Student: How does a binder grip an exposed strand, where backbone groups need hydrogen bonds and nonpolar patches lie among charges? That is the problem posed by Bacillus chemotaxis protein CheW.

Target: MDKVVVFQTQNEEYGIPIQFVVSIEKLQPLTAVPNMPDYMNGVTTVRGEITPILDTNQILYDKKTEQTDQTRMIILHSADMTYGLIVDDAKEIINVPDSSIQQLNSIAALQNSFIMGVANLEGRLLTLIDPTKLINSLEGMTEVKLQLN

Starting 75-residue minibinder: QRPDVSLVRMKYKGKEYIIFRQEYEDGSYEIYLYDENGNEIPPTELAKHFKSKEDIERAQQYEDYEDYLDYLENQ

Predicted structure:
Amino acid sequence: MDKVVVFQTQNEEYGIPIQFVVSIEKLQPLTAVPNMPDYMNGVTTVRGEITPILDTNQILYDKKTEQTDQTRMIILHSADMTYGLIVDDAKEIINVPDSSIQQLNSIAALQNSFIMGVANLEGRLLTLIDPTKLINSLEGMTEVKLQLN
Amino acid sequence: QRPDVSLVRMKYKGKEYIIFRQEYEDGSYEIYLYDENGNEIPPTELAKHFKSKEDIERAQQYEDYEDYLDYLENQ
């Protein structure tokens, strides 16, 4: 894994491989969709595509994001789907050597299917997220995709 | 110093590029280019059109760099 976009949620650091990232943007007003899942804040248009915007705090910690001047949307494309994550802060791209990555044990991997591992960068811990596995793990997202078409 | 960041992915001549811009409080900025696999590449003529945060924000509406250039020409 070479370059990773670093974001924070609940004062913990996470990383997404840069090849999945379409943009990092300021949070914009979103359009609500009826019956959307709890982790979804609404939709916006990204390059002509209606794009669901999800609350990373809600996904990881069962808490809504408290918006600040540092709040960002990370727009991702993976598995022929474009979606956004609202995060508390996204300010960095770093190199993550494969040698720094510790894999989850088999039990933890089953319970956290979208976590690729944890990078230890001289004491800095970074939880690495697989955006394809993340979106595929979310209950209700298939129905959202059908509604947005 | 915590930079203000923006990022856009765009296609140019059949390849995808990632433009990452960091702006600091003193108005200075840095631009990094990455290929579709995340490998950093040297600045190219592509970077010329992303000097300001507004350049990135406008470009985020376009998937293809040539379409972005057409927009700029017609403004």

Tutor: Every structure and binding effect we discuss is a computed prediction, not a measurement. Each binder mutant is compared with the baseline, the best design so far.

Student: In the binder's first strand, Leu7 packs against target Val21, Ser23 and Ile24, pairing backbones with Ile24, while Met10 grazes target Arg47. Would L7Q/M10Q be preferred over the baseline?

Tutor: No, the baseline is predicted to bind better. No reliable pose emerges, and either substitution could be responsible.

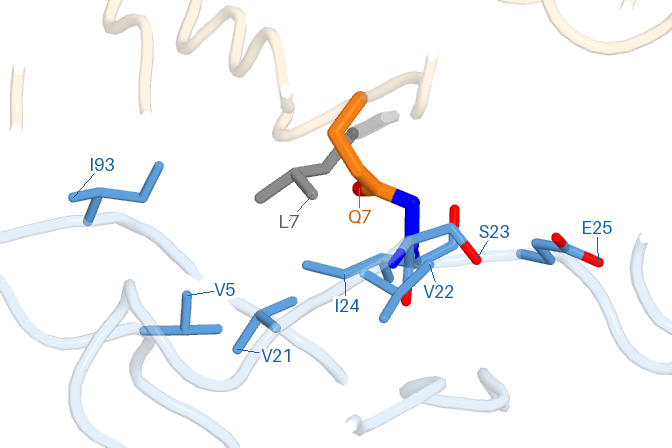
L7Q near target Val21, Ser23 and Ile24, with the old side chain gray, the new one orange and target residues blue. The close-ups each come from a single predicted structure, whose polar contacts are dashed; the description keeps to bonds found in a majority of the models.

Student: Binder loop residue Arg2 forms a salt bridge with target Asp89 and touches Lys91. How does R2Y/L7W, which also replaces Leu7, compare?

Tutor: Predicted binding is worse, with no dependable placement. Tyrosine gives up the charge, and tryptophan may be too bulky.

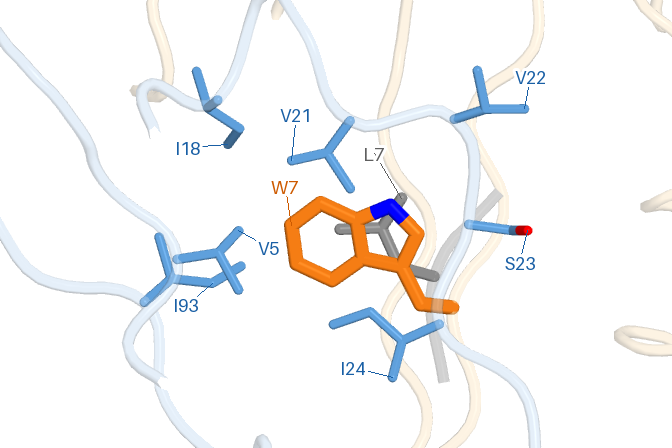
L7W beside target Val21, Ser23 and Ile24.

Student: Binder Val5 rests against target Lys91, nearby Val8 skims target Val22, Ser23 and Arg47, and loop residue Glu63 meets that arginine. Does V5D/V8L/E63G improve complementarity?

Tutor: No, modelled binding worsens and the pose is uncertain. Aspartate may suit the first strand poorly, but its effect isn't isolated.

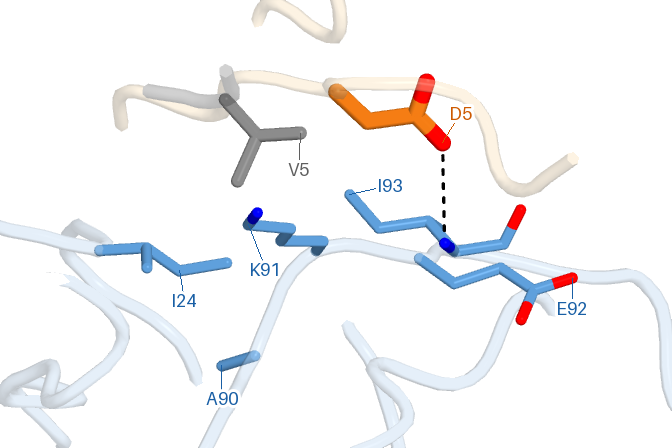
V5D near target Ala90 and Lys91.

Student: First-strand Asp4 pairs with target Arg72. Is D4Y/L7Q, altering both that bridge and the leucine contact, predicted to bind more strongly?

Tutor: No, it appears weaker, without a convincing pose. Losing charge and nonpolar packing could both contribute.

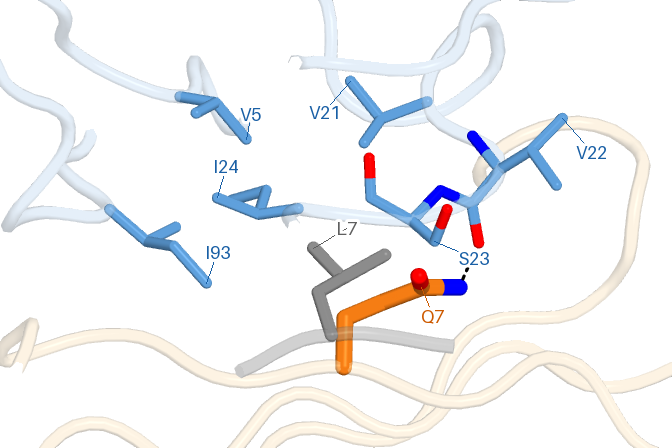
L7Q near target Val21, Val22 and Ile24.

Student: How would L7Q alone change the interaction with that target strand?

Tutor: It would be expected to weaken it, again leaving the placement unresolved. This isolates Leu7: polar glutamine probably pays to shed water where leucine buries easily.

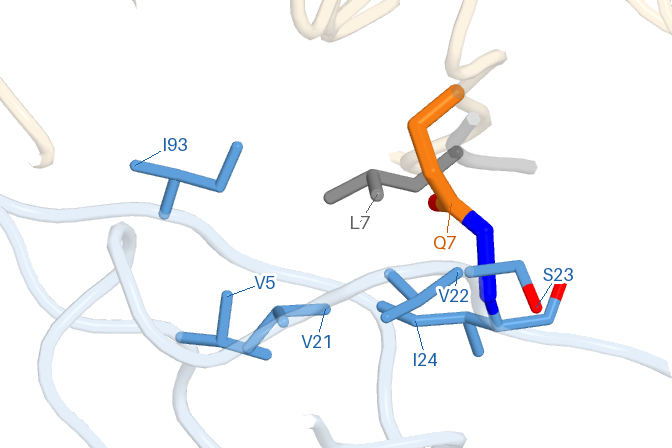
L7Q among target Val5, Ile24 and Ile93.

Student: First-strand Arg9 hydrogen-bonds to the backbones of target Ile18, Gln19, Val21 and Val22. Binder Glu36, in a loop, brushes target Gln19, and second-helix Lys53 lies near target Lys26. Would R9I/E36F/K53A be preferred?

Tutor: No, the prediction favors the baseline and gives no trustworthy pose. Isoleucine's side chain cannot donate hydrogen bonds, a plausible cause, though the other substitutions may matter.

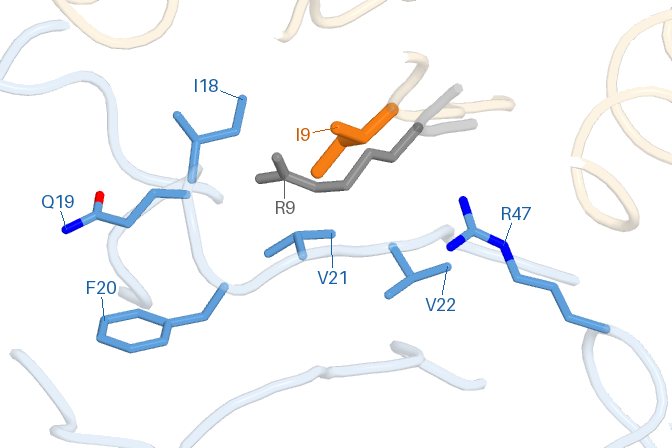
R9I beside target Ile18, Gln19 and Val21.

Student: Second-strand Gln22 only grazes target Lys91. Following Q22E, how does the binder compare?

Tutor: It is predicted to bind better and becomes the baseline. Glu22 makes no lasting contact, and binder Val5 loses its packing against target Lys91. Longer-range attraction to that lysine might help, but the contacts don't explain the gain.

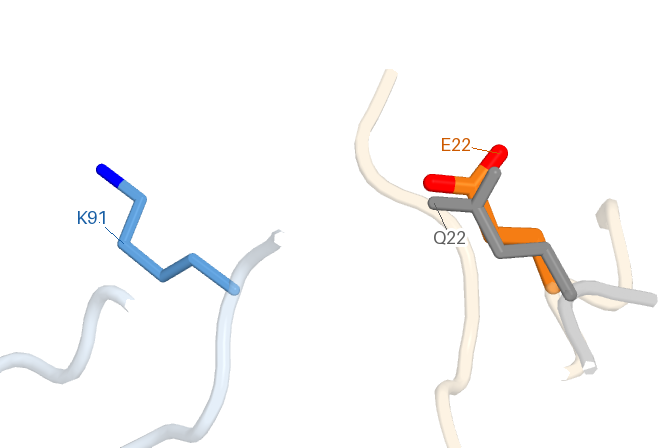
Q22E near target Lys91.

Student: Second-helix Gln61 lightly touches target Arg47. Does Q61D improve complementarity?

Tutor: No, computed binding is about the same, so the baseline stays. Asp61 finds no stable partner, and binder Arg9 stops packing against target Gln19. A nearby opposite charge doesn't guarantee a salt bridge.

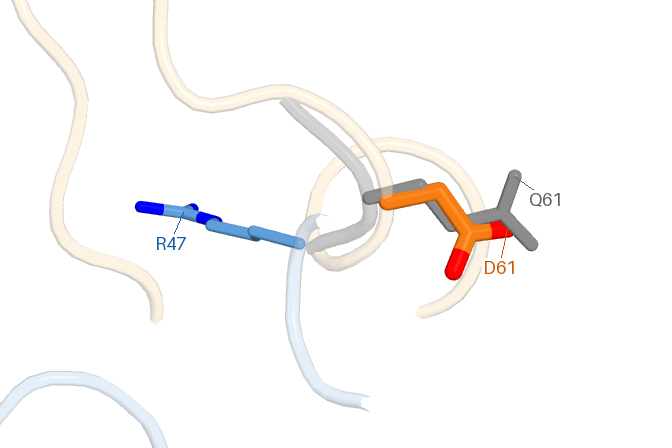
Q61D near target Arg47.

Student: In the binder's loops, Gly38 skims target Lys3 and Ile18, and Glu63 now just brushes target Arg47. Is G38L/E63K predicted to bind more strongly?

Tutor: No, it appears weaker, although Leu38 now packs against target Ile18 and Lys63 against target Arg47. Like-charge repulsion or losing glycine's flexibility may outweigh that packing.

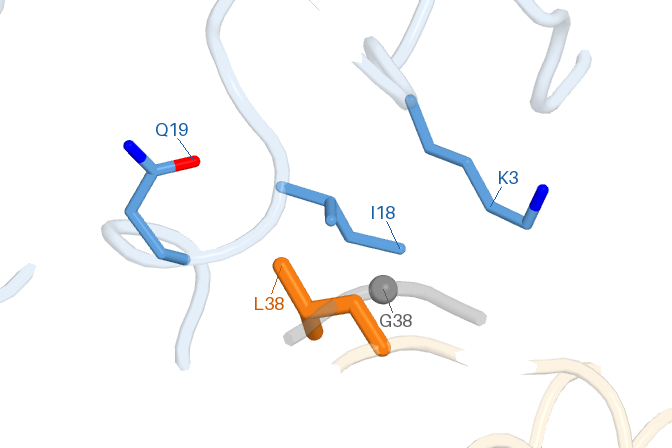
G38L beside target Lys3, Ile18 and Gln19.

Student: Binder Asp4 bridges to target Arg72, Lys53 sits near target Lys26 and Arg72, and Gln61 grazes target Arg47. How would D4Y/K53P/Q61E change the interaction?

Tutor: Little change is predicted, so it isn't kept. Tyr4 lies against target Arg72, Pro53 and Glu61 lack steady partners, and binder Arg9 loses packing with target Gln19. Reduced repulsion might offset the lost bridge.

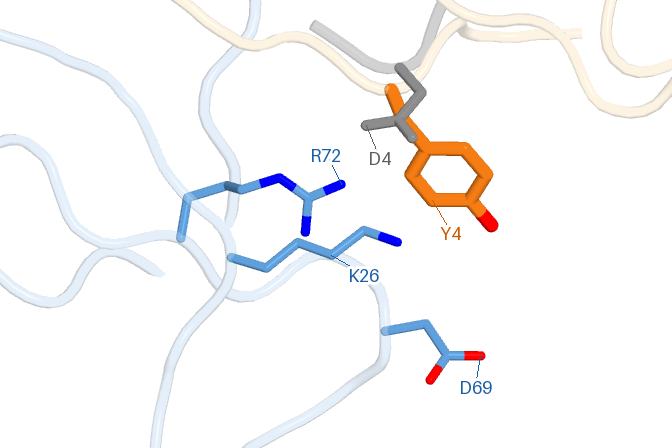
D4Y near target Lys26, Asp69 and Arg72.

Student: Binder Glu25, in a loop, and Leu33, in the third strand, have no persistent target contacts. Would E25D/L33E be preferred?

Tutor: Yes, it is predicted to bind better, and both substitutions carry forward. Neither engages the target, and binder Arg2 loses packing with target Lys91, so the contacts leave this unexplained.

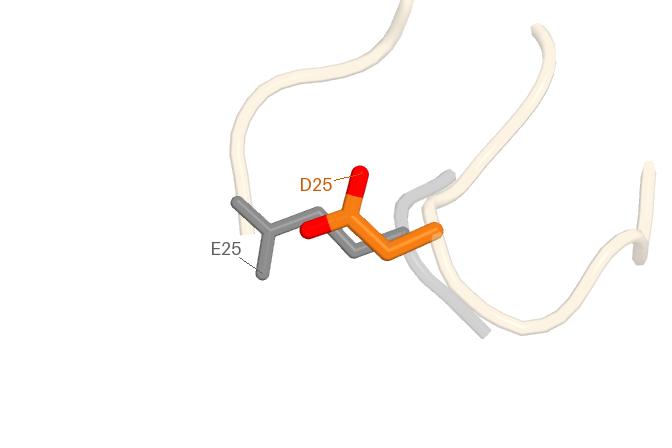
E25D, with no target residue close enough to draw.

Student: Binder loop residue Tyr62 hydrogen-bonds through its backbone to target Arg47. How does Y62F compare?

Tutor: It binds comparably in the model, and the baseline stands. Phe62 keeps the bond, which needs no ring hydroxyl.

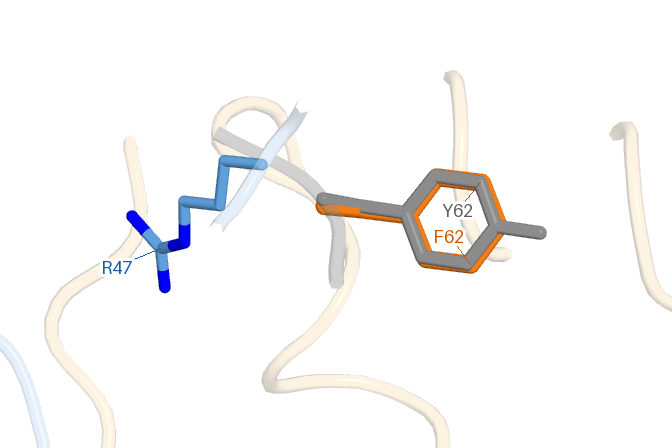
Y62F beside target Arg47.

Student: Does D4E/Y62F, also lengthening the acid paired with target Arg72, improve complementarity?

Tutor: No, predicted binding is essentially unchanged, so neither is adopted. Glu4 bridges to both target Lys26 and Arg72, and Phe62 keeps its bond. An extra salt bridge may barely repay the cost of displacing water.

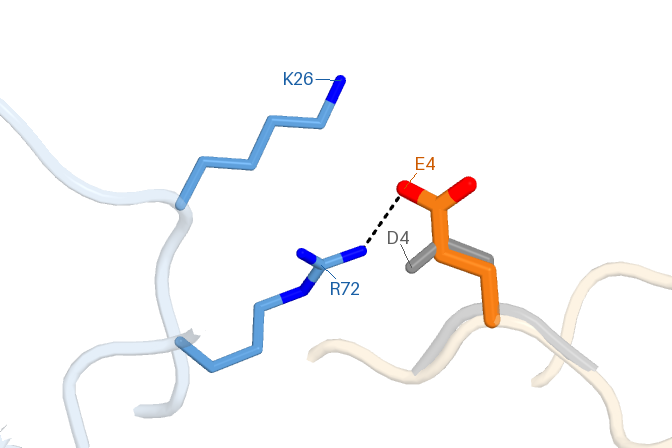
D4E with target Lys26 and Arg72.

Student: Second-helix Gln60 touches target Ser23 and Glu25 and hydrogen-bonds with Ile24 and Arg47, while binder Lys53 neighbors target Lys26. What would K53W/Q60H do?

Tutor: Computed binding hardly moves, and the baseline stays. Trp53 rests against target Glu25 and Lys26, while His60 reproduces glutamine's contacts, suggesting it can fill the same polar role.

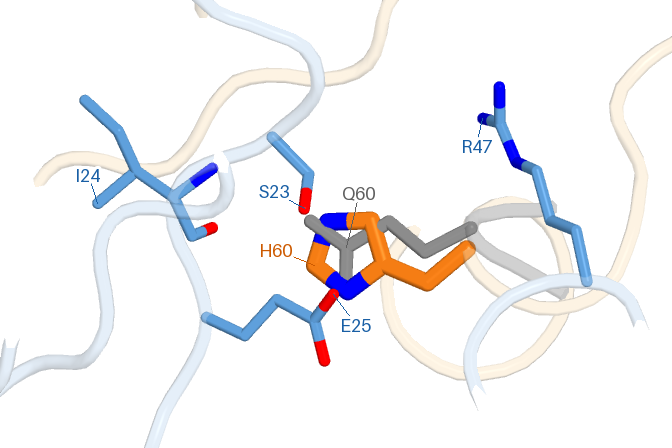
Q60H near target Ser23, Ile24, Glu25 and Arg47.

Student: Binder Arg21, in the second strand, and Ile56, in the second helix, lack steady target contacts, while Tyr62 has its backbone bond. Is R21M/I56V/Y62F predicted to bind more strongly?

Tutor: Yes, and it becomes the baseline, though contacts at these positions are unchanged. Since Y62F alone is neutral, Met21 or Val56 probably contributes, perhaps through the binder's fold or charge.

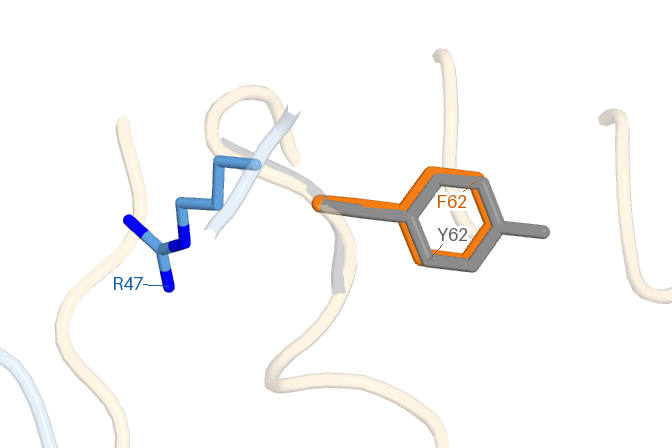
Y62F next to target Arg47.

Student: The binder's second-strand Ile18 meets the target's Ile18. Would D4E/L7V/I18T, which also alters the Asp4 bridge and Leu7 packing, be preferred?

Tutor: No, predicted binding is far worse. Thr18 still meets target Ile18, but Glu4 scarcely reaches target Arg72, and Val7 loses target Val21 and the backbone bond to Ile24. Binder Val5, Arg9 and Phe20 lose contacts with target Ala90, Val21 and Glu92, respectively. Shorter valine may loosen the strand pairing, though it isn't tested alone.

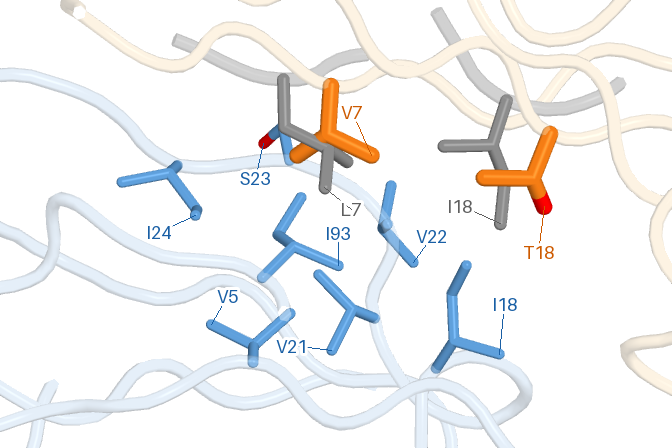
L7V/I18T near target Ile18, Val21, Ser23 and Ile24.

Student: First-strand Met10 only brushes target Arg47. Following M10Y, how does the binder compare?

Tutor: It is predicted to bind far worse. Tyr10 has no stable target contact, while binder Glu63 gains packing with target Arg47. That doesn't explain the drop; perhaps the ring disturbs the binder's own packing.

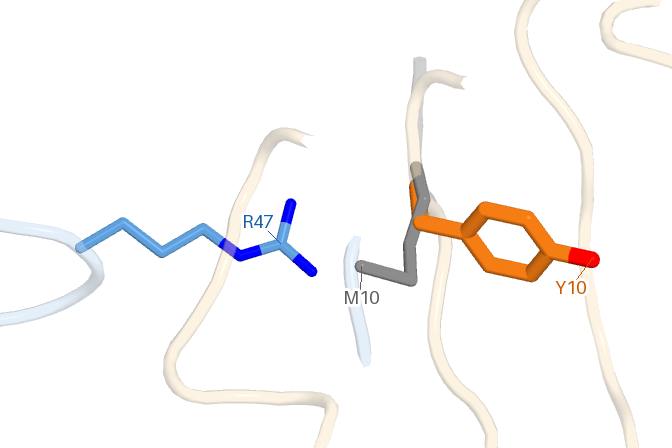
M10Y near target Arg47.

Student: Binder Asp4 still pairs with target Arg72, and binder Lys53 lies near target Lys26 and Arg72. Does D4E/K53M improve complementarity?

Tutor: Yes, modelled binding improves, and both are kept. Glu4 bridges to both positive residues, Met53 makes no steady contact, and binder Ser6 gains a hydrogen bond to target Ile24's backbone. Earlier mutants carrying D4E or replacing Lys53 bring no gain, so added attraction and reduced repulsion may be needed together.

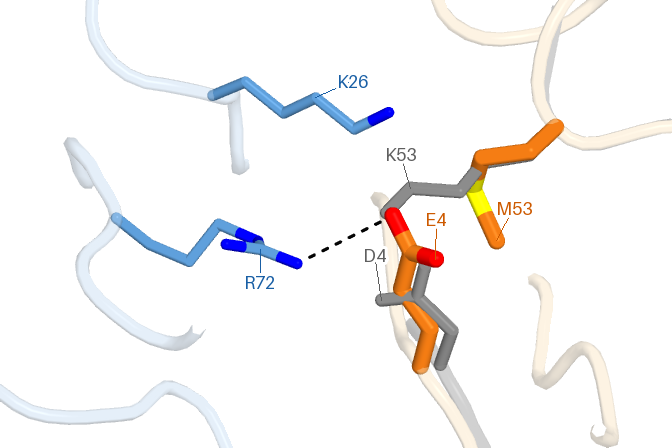
D4E/K53M beside target Lys26 and Arg72.

Student: Binder Arg9 bonds to the target backbone, binder Ile18 touches target Ile18, and second-helix Glu57 forms a salt bridge with target Lys26. Is R9L/I18H/E57H predicted to bind more strongly?

Tutor: No, it appears weaker. Leu9 keeps its main-chain bonds but lacks arginine's side-chain ones. His18 bonds to the backbones of target Ile18 and Val21, His57 trades the bridge for a hydrogen bond to target Glu25, and binder Leu7 loses target Ser23. The histidines apparently cannot make up the losses.

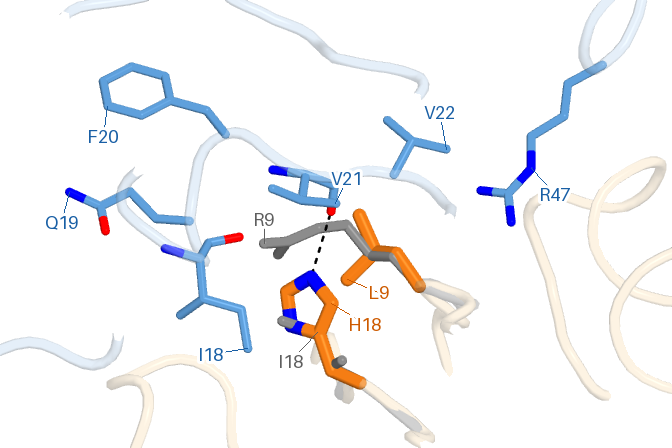
R9L/I18H near target Ile18, Gln19, Val21 and Val22.

Student: Which design is best overall?

Tutor: The one carrying D4E/R21M/Q22E/E25D/L33E/K53M/I56V/Y62F, predicted to bind far better than the start, with a confidently modelled interface.

Final sequence: QRPEVSLVRMKYKGKEYIIFMEEYDDGSYEIYEYDENGNEIPPTELAKHFKSMEDVERAQQFEDYEDYLDYLENQ

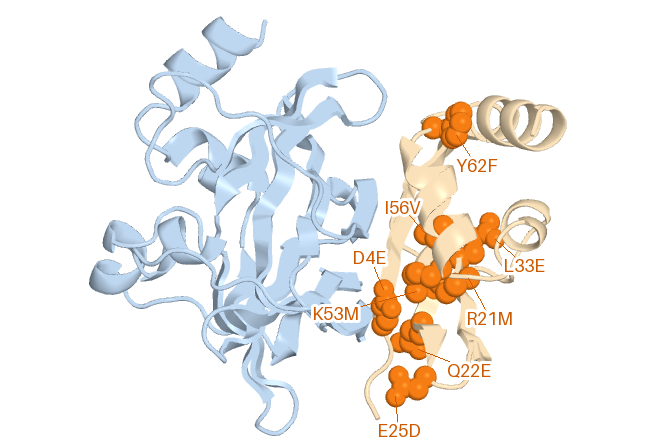
The final complex, with the target pale blue, the binder pale orange and side chains differing from the start as orange spheres.

Student: What does this target want from a binder?

Tutor: The predictions favor a first strand paired with target Val22 and Ile24, carrying nonpolar Leu7 and hydrogen-bond donor Arg9. Binder Ile18, Phe20 and Tyr34 cover target Ile18 and Ile93, while binder Arg2 pairs with target Asp89. Near target Lys26 and Arg72, the favored binder has acidic Glu4 and Glu57 with neutral Met53. Binder position 60 seems to accept glutamine or histidine, and position 62 tyrosine or phenylalanine.

They argue against glutamine at binder position 7 and tyrosine at 10 and, less certainly, against resizing Leu7, making position 9 nonpolar or placing positive charge beside target Arg47.